# Reading an RsfS binder one mutation at a time

The target is ribosomal silencing factor RsfS from Coxiellaceae, possibly a single domain of it. RsfS proteins bind the large ribosomal subunit and keep it from joining the small one. The binder is a 78-residue helical minibinder.

Target, RsfS: MLETAALRDLALKVLDDNKAIDIKDIDVTSLTNVTDRMVVCSATSTRHANALADKLVRAMRDQGIRPLGIEGEEQGEWILVDLVNIVVHIMLPSARQFYDLEKLWRTTEQFRKEHEN

Starting binder: MSKRDKLRLYRLAVKYVREFIRAAAGGKSIEELTEEEKELIQQAIDIAELVWLNADEIDEETFRERMREIAEEFERRR

The site combines three surfaces. Strands offer greasy L68, W78 and L80 beside charged E71 and D82, plus H89. A loop contributes N33 and V34, with V84 and N85 nearby. A helix presents F98, Y99 and L104. The binder's helix 1 runs along the strands, while its helix 2 covers the target's helix and reaches the loop through W52.

Every structure and every binding outcome here is computed with a structure prediction model; none is measured. Each variant is compared with the parent, the best design so far, and replaces it only if predicted to bind better.

## Y10F, A25S, I45M and E49D

Does combining Y10F, A25S, I45M and E49D make the binder–target association less stable? On helix 1, Y10 packs on the target's L80 and H89 and hydrogen-bonds to H89, while A25 touches F98. On helix 2, I45 packs on Y99, and E49 meets L104 and T108.

Result: Yes, the association is predicted to become much less stable, so the parent stays. The model finds no reliable placement for the variant, so there are no new contacts to trust. Y10F removes the hydroxyl that could bond to H89, a plausible cost, but the four mutations can't be separated.

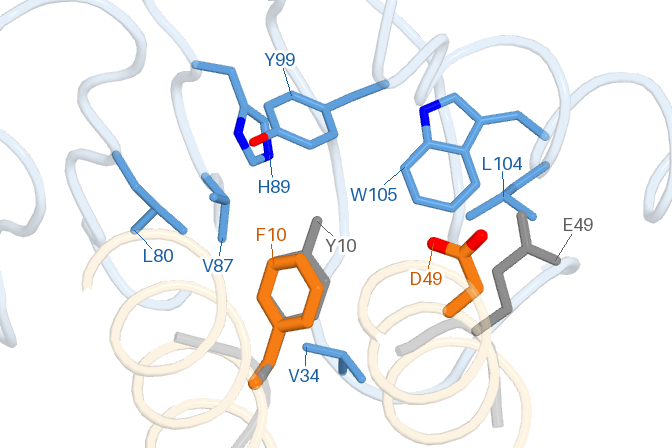
Close-up of Y10F and E49D, with the old side chains gray, the new ones orange and target residues including L80, H89 and L104 blue. Here and below, any dashes link polar atoms that lie close in one sampled model; the discussion ignores those that don't recur across predictions.

## K3E and R11H

Is complex formation with the target favoured or disfavoured by K3E plus R11H? Both sit on helix 1. K3 packs on the target's V84 and hydrogen-bonds to N85. R11 lies across G69, E71, L80 and D82, with a salt bridge to D82.

Result: Strongly disfavoured, by prediction, and the parent is kept. The binding pose becomes uncertain. Both mutations remove positive charge from a side of the binder that faces acidic residues, which probably hurts, though their shares are unknown.

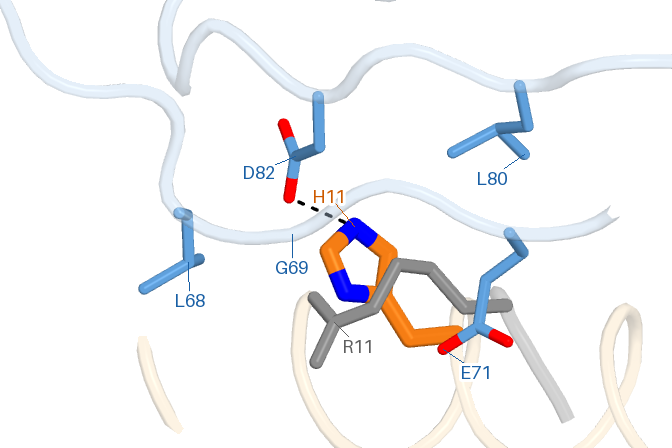
Close-up of R11H near the target's L68, G69, E71, L80 and D82.

## R4V, K6R, V17T and K28L

If R4V, K6R, V17T and K28L were made, would you call the result a stronger or weaker binder? On helix 1, R4 packs on the target's L68, K6 hydrogen-bonds to N33, and V17 packs on W78. K28, in the following loop, only grazes F98.

Result: Weaker, the model predicts, and the parent stands. V4 scarcely reaches L68, T17 leaves W78 for a slight touch on Y99, and L28 makes no lasting contact. R6 does well, packing on N33 and bonding to its backbone, and R11 gains L68. The thinner packing at 4 and 17 may outweigh those gains.

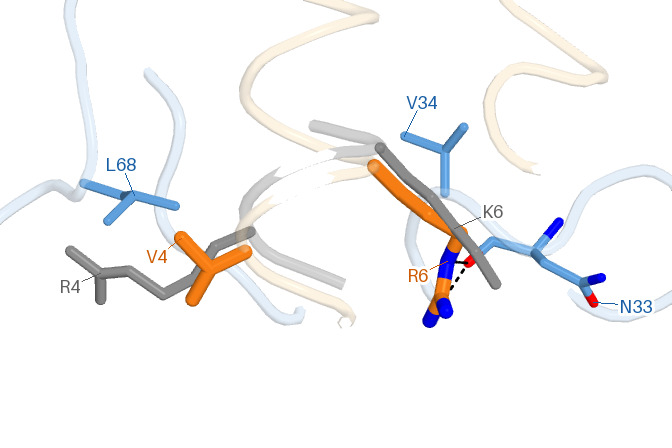
Close-up of R4V and K6R near the target's N33, V34 and L68.

## R18V and L53D

In which direction do R18V and L53D push binding? R18, on helix 1, packs on the target's G72 and W78 and hydrogen-bonds to Q75. L53, near the end of helix 2, packs on T108.

Result: Sharply downward, according to the prediction, so the parent remains. No dependable pose emerges. L53D puts a negative charge where a greasy side chain had been, and R18V gives up a long, polar one. Either could contribute.

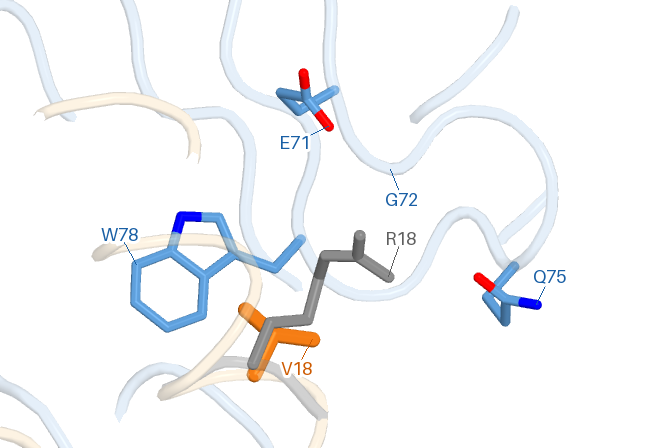
Close-up of R18V, laid onto the earlier design's pose, near the target's E71, G72, Q75 and W78.

## K6Y, R22W and I45K

What consequence do K6Y, R22W and I45K have for the binding of the binder to the target? K6 hydrogen-bonds to the target's N33. R22, further along helix 1, packs on Q75 and E77 and forms a salt bridge with E77. I45, on helix 2, packs on Y99.

Result: Binding is predicted to become weaker, and the parent is retained. Y6 packs on N33 and V34, and K45 stays on Y99 while bonding to the backbone of F98 and Y99. W22 keeps only Q75. K3 swaps V84 for T35 and D36, L7 loses L68, and A25 loses F98. Tryptophan has no charge to pair with E77, a likely part of the cost.

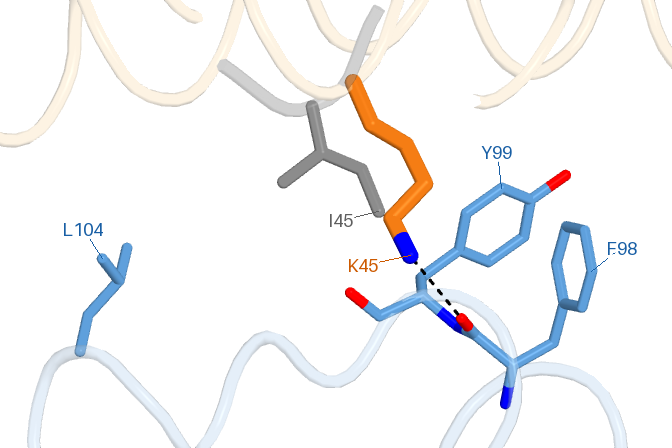
Close-up of I45K near the target's F98, Y99 and L104.

## L7R, V14A, V17F and I21M

Do L7R, V14A, V17F and I21M together make the binder–target association less stable? All four line helix 1. L7 packs on the target's V34, L68, D82 and V84, V14 on W78 and L80, V17 on W78, and I21 on F98.

Result: Yes, much less stable by prediction, and the parent carries on. The model can't place this variant with confidence. L7R sets a charged side chain among mostly greasy neighbours, a reasonable suspect but not an isolated one.

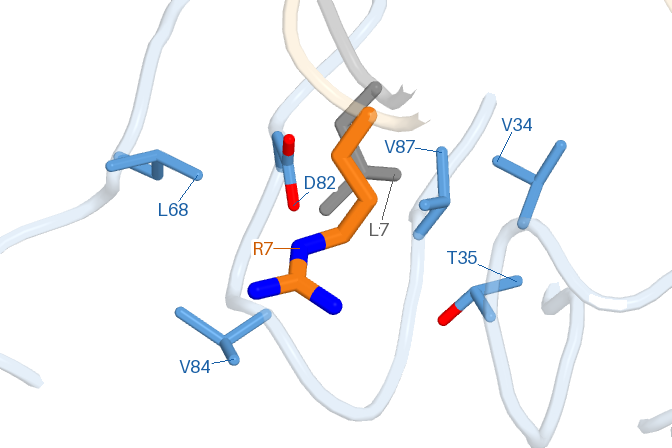
Close-up of L7R near the target's V34, T35, L68, D82, V84 and V87.

## L7N and L53Q

Is complex formation with the target favoured or disfavoured by L7N and L53Q? L7 still fills its spot among the target's V34, L68, D82 and V84, and L53 still packs on T108.

Result: Disfavoured by a wide margin, the model predicts, leaving the parent in place. Again the pose is unreliable. Both mutations trade a greasy side chain for a polar one, which suits packing poorly, but the pair can't be split.

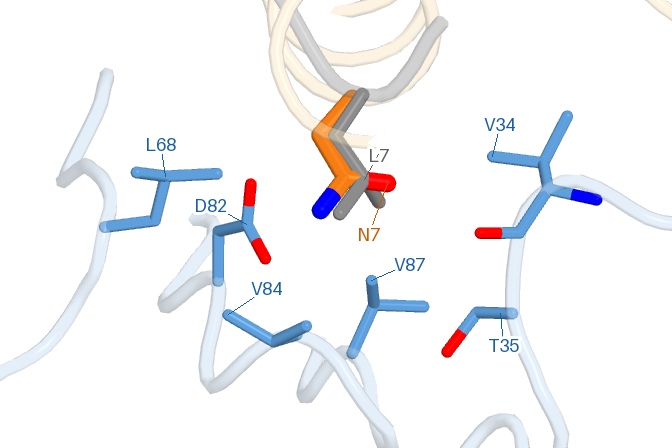
Close-up of L7N, laid onto the earlier design's pose, near the target's V34, L68, D82 and V84.

## A25R and W52F

If A25R and W52F were made, would you call the result a stronger or weaker binder? A25, at the end of helix 1, packs on the target's F98. W52, on helix 2, packs on V28, T32, V34, T35, M38 and W105, and its backbone hydrogen-bonds to T32.

Result: Stronger, by prediction, and this variant becomes the parent. F52 keeps every one of W52's contacts, R25 still packs on F98, and R11 adds L68. Phenylalanine is smaller but still aromatic and greasy, which would explain why the contacts survive. They don't show where the gain comes from.

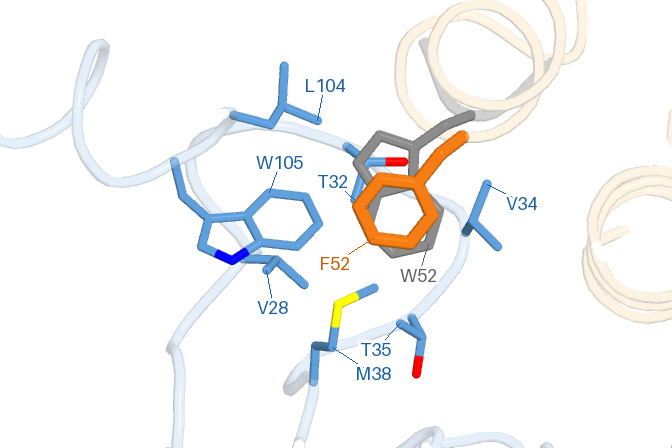
Close-up of W52F near the target's V28, T32, V34, T35, M38, L104 and W105.

## L7R, V17N, R22L and L53I

In which direction do L7R, V17N, R22L and L53I push binding? In the new parent, L7 and V17 keep their earlier contacts. R22 packs on the target's Q75 with a salt bridge to E77, and L53 now packs on L31 and L104.

Result: Far downward, the prediction says, so the parent holds. The complex loses its well-defined pose. Polar or charged replacements at 7 and 17 probably sit badly against greasy surface, though R22L also gives up a charge pair.

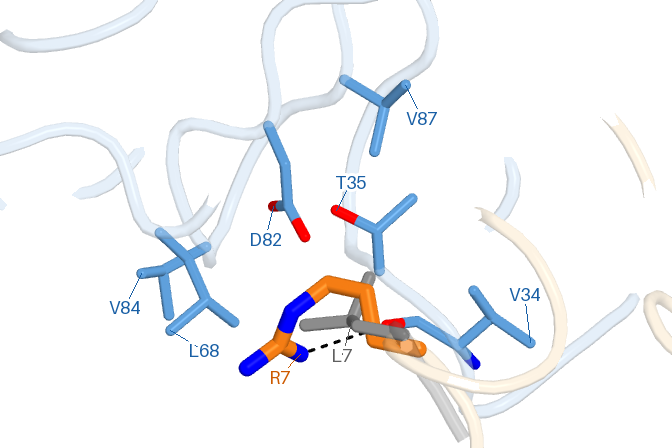
Close-up of L7R near the target's V34, T35, L68, D82, V84 and V87.

## K3R, K6R and E35P

What consequence do K3R, K6R and E35P have for the binding of the binder to the target? K3 packs on the target's V84 and bonds to N85, and K6 bonds to N33. E35, at the start of helix 2, has no steady contact.

Result: Binding is predicted to become stronger, and the variant is carried forward. R3 keeps V84 and N85, packs on V34 and T35, bonds to the backbone of N33 and V34, and forms a salt bridge with D36. R6 keeps its bond to N33 and packs on N33 and V34. Y10 also gains V34, while P35 touches nothing. Arginine's larger charged group likely helps it engage more of this loop.

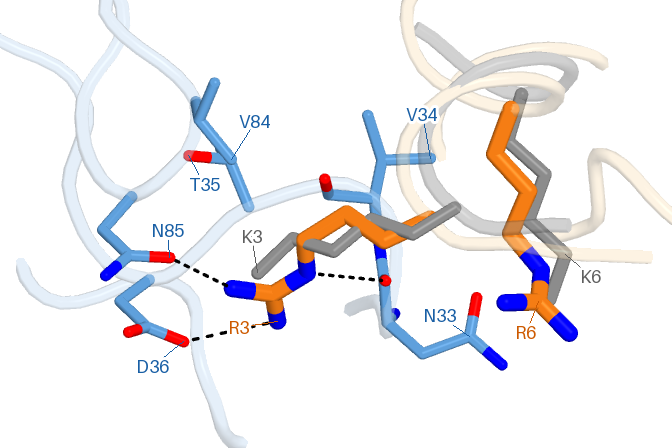
Close-up of K3R and K6R near the target's N33, V34, T35, D36, V84 and N85.

## R3K, Y10F and E19R

Do R3K, Y10F and E19R make the binder–target association less stable? R3 has the loop contacts just described, including the salt bridge with the target's D36. Y10 packs on V34 and H89 and hydrogen-bonds to H89. E19, on helix 1, has no steady contact.

Result: Yes, much less stable, the model expects, and the parent is kept. K3 retains only V84 and N85. F10 packs on V34, M38, L80 and H89 but loses the hydrogen bond, and R19 touches nothing. R25 drops F98, while R6 and D56 gain bonds to N33. Losing the D36 and H89 interactions is the likeliest cost, with no way to rank the two.

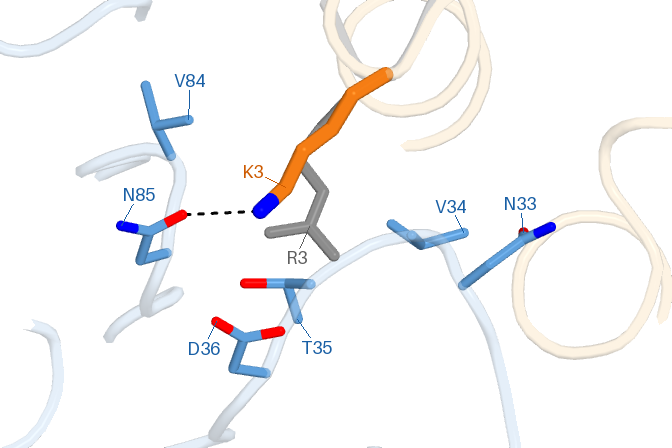
Close-up of R3K near the target's N33, V34, T35, D36, V84 and N85.

## K15R, I21G, I45M and A55P

Is complex formation with the target favoured or disfavoured by K15R, I21G, I45M and A55P? On helix 1, K15 grazes the target's E71 and I21 packs on F98. On helix 2, I45 packs on Y99. A55, in the loop after it, brushes V34.

Result: Favoured, by prediction, and this becomes the parent. R15 packs on E71 and forms a salt bridge with it. M45 spans W78, Y99 and L101, and P55 packs on V34. G21 merely skims Y99, and R25 leaves F98 as K38 takes it up. The new charge pair at E71 may help, but I45M also appeared in a disfavoured variant, so its own effect is open.

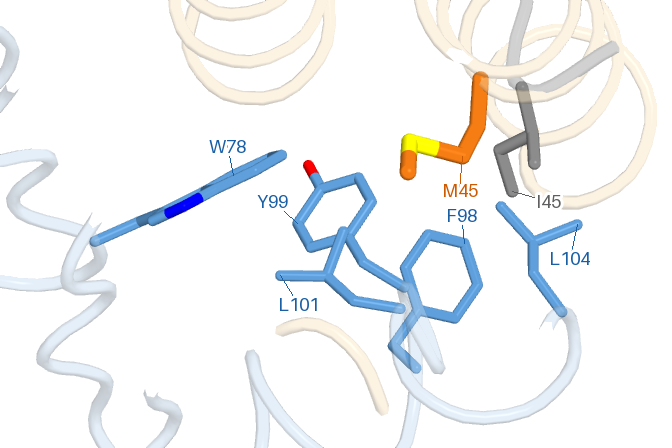
Close-up of I45M near the target's W78, F98, Y99, L101 and L104.

## R3I, L7I and V17I

If R3I, L7I and V17I were made, would you call the result a stronger or weaker binder? R3 packs on the target's V34, T35 and V84, pairs with D36 and bonds to N85. L7 packs on V34, L68, D82 and V84, and V17 on Y99.

Result: Much weaker, the model predicts, so the parent stays. I3 touches nothing steadily. I7 loses L68 but gains V87, and I17 covers W78 and Y99. R6 loses N33 and V34, and R11 trades L68 for a salt bridge with E71. Y10 gains M38 and F52 gains L101. The missing charge opposite D36 is the clearest loss.

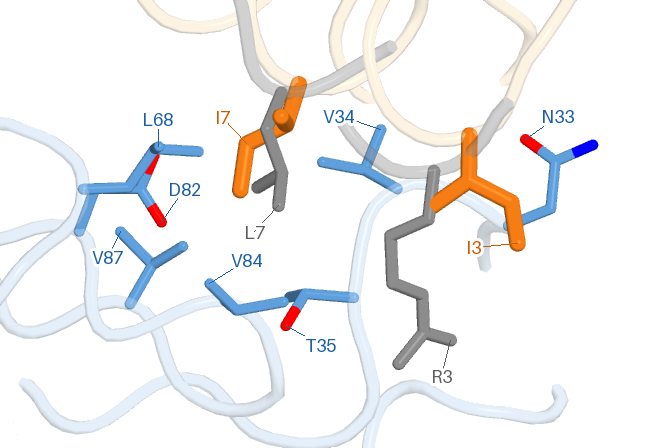
Close-up of R3I and L7I near the target's V34, D36-side loop residue T35, L68, V84 and V87.

## R3I, Y10M and G21K

In which direction do R3I, Y10M and G21K push binding? R3 holds the same contacts as before. Y10 packs on the target's V34, L80 and H89 and bonds to H89, while G21 barely meets Y99.

Result: Steeply downward, in the model's estimate, and the parent remains. No trustworthy pose is found. R3I removes a charge and Y10M a hydroxyl, each of which had a polar partner on the target, so either loss could matter.

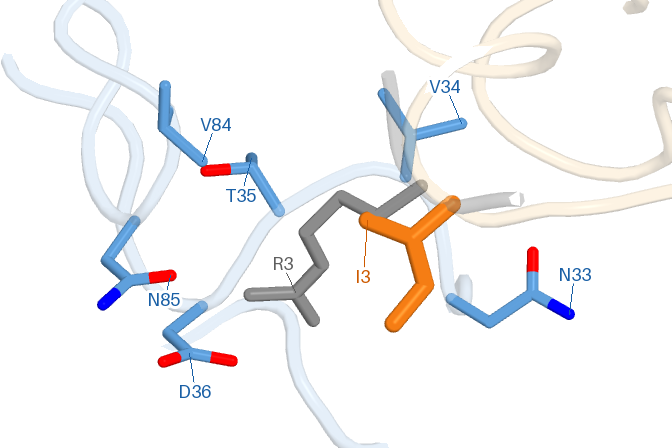
Close-up of R3I, laid onto the earlier design's pose, near the target's N33, V34, T35, D36, V84 and N85.

## R25E and F52L

What consequence do R25E and F52L have for the binding of the binder to the target? R25 now forms a salt bridge with the target's E77. F52 packs on V28, T32, V34, M38 and L104, with its backbone bonded to T32.

Result: Binding is predicted to become weaker, and the parent is retained. E25 has no steady contact, and L52 keeps the backbone bond but packs only on V34 and M38. V17 gains W78, and R18 bonds to its backbone. E25 places a negative charge near negative E77, a probable penalty alongside the reduced packing at 52.

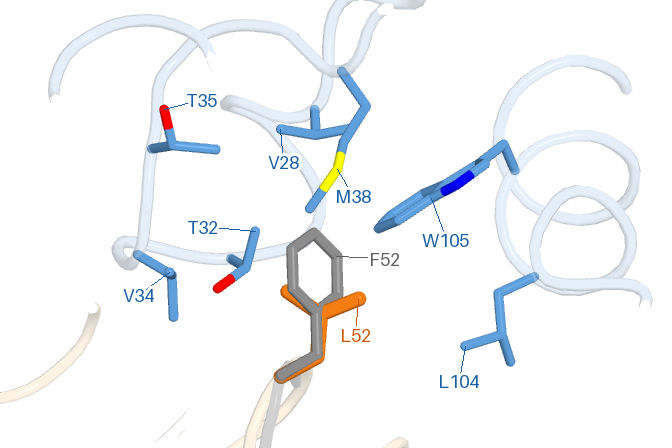
Close-up of F52L near the target's V28, T32, V34, T35, M38, L104 and W105.

## Y10M, V17F, R22N and F52V

Do Y10M, V17F, R22N and F52V make the binder–target association less stable? Y10 and F52 hold the contacts described above, V17 packs on the target's Y99, and R22 packs on Q75.

Result: Yes, far less stable by prediction, leaving the parent unchanged. M10 packs on V34, L80 and V87 without the bond to H89. F17 covers W78 and Y99, N22 touches nothing, and V52 only brushes T32 and V34. R6 loses its bond to N33, and M45 loses W78. Valine is probably too small to replace phenylalanine at 52, though three other changes share the blame.

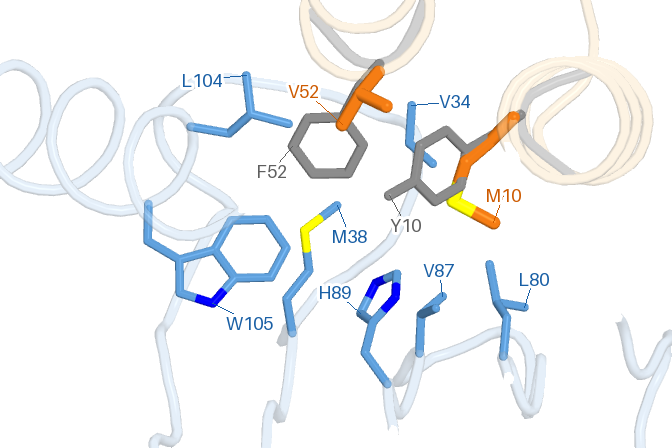
Close-up of Y10M and F52V near the target's V34, M38, L80, V87, H89, L104 and W105.

## R22I, K28R and E75A

Is complex formation with the target favoured or disfavoured by R22I, K28R and E75A? R22 packs on the target's Q75. K28, in the loop after helix 1, and E75, on helix 3, have no steady contact.

Result: Favoured, the model predicts, and the variant becomes the parent. I22 packs on Q75 and E77, while R28 and A75 still touch nothing. With R25 already paired to E77, a charge at 22 may be less needed, but the contacts leave the other two mutations' effects unexplained.

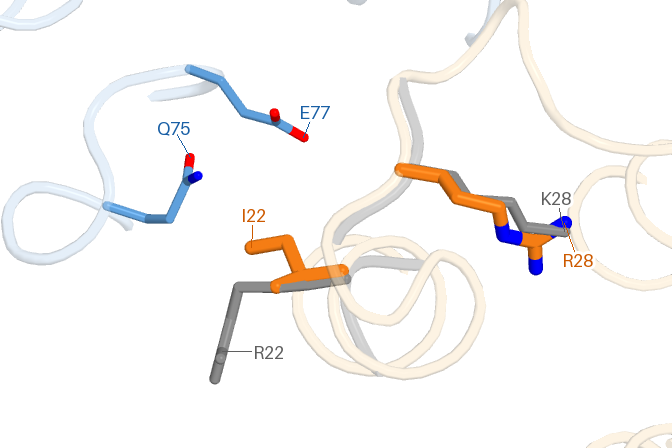
Close-up of R22I and K28R near the target's Q75 and E77.

## The best design

That last variant is the best overall, with a confidently modelled interface and far stronger predicted binding than the starting design.

Best binder: MSRRDRLRLYRLAVRYVREFGIAARGGRSIEELTPEEKELIQQAMDIAELVFLNPDEIDEETFRERMREIAEEFARRR

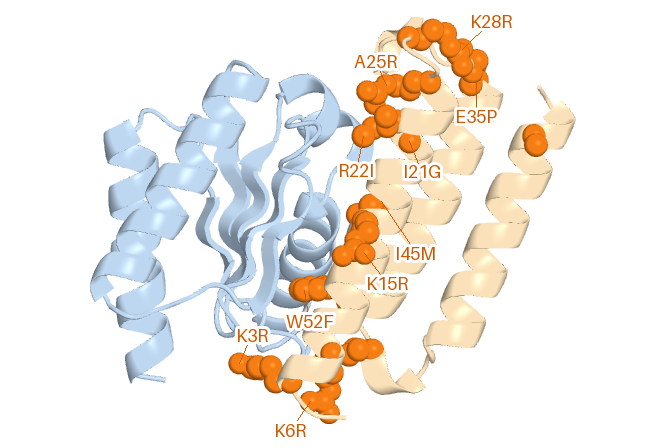
The whole complex, with the target pale blue, the binder pale orange and the side chains that differ from the start shown as orange spheres.

## What this target wants from a binder

The predictions favor a helix 1 that alternates greasy and positively charged contacts. L7 belongs among V34, L68 and V84: arginine, asparagine and isoleucine all appear only in disfavoured variants, always with other changes. V14 and V17 cover W78, and no replacement tried at either is favoured. Y10 suits a spot needing both packing and a hydrogen bond to H89; phenylalanine and methionine can pack there but lose the bond.

Positive charge matters around the acidic residues. Arginine at 3 reaches D36, and the variants that put lysine or isoleucine back in its place fare much worse. R11 pairs with D82, R15 with E71 and R25 with E77. Avoid negative charge at 3 or 25. Position 22 depends on context: isoleucine is favoured once R25 holds E77, whereas tryptophan, leucine and asparagine came in disfavoured sets.

On helix 2, position 52 wants an aromatic side chain. Phenylalanine does well, while leucine and valine lose packing. Methionine at 45 bridges W78, Y99 and L101 in the best design, though its record is mixed. Keep L53 greasy for now; its replacements were never tested alone.

Most of these mutations arrived in groups, so these are preferences to test one by one, not settled rules.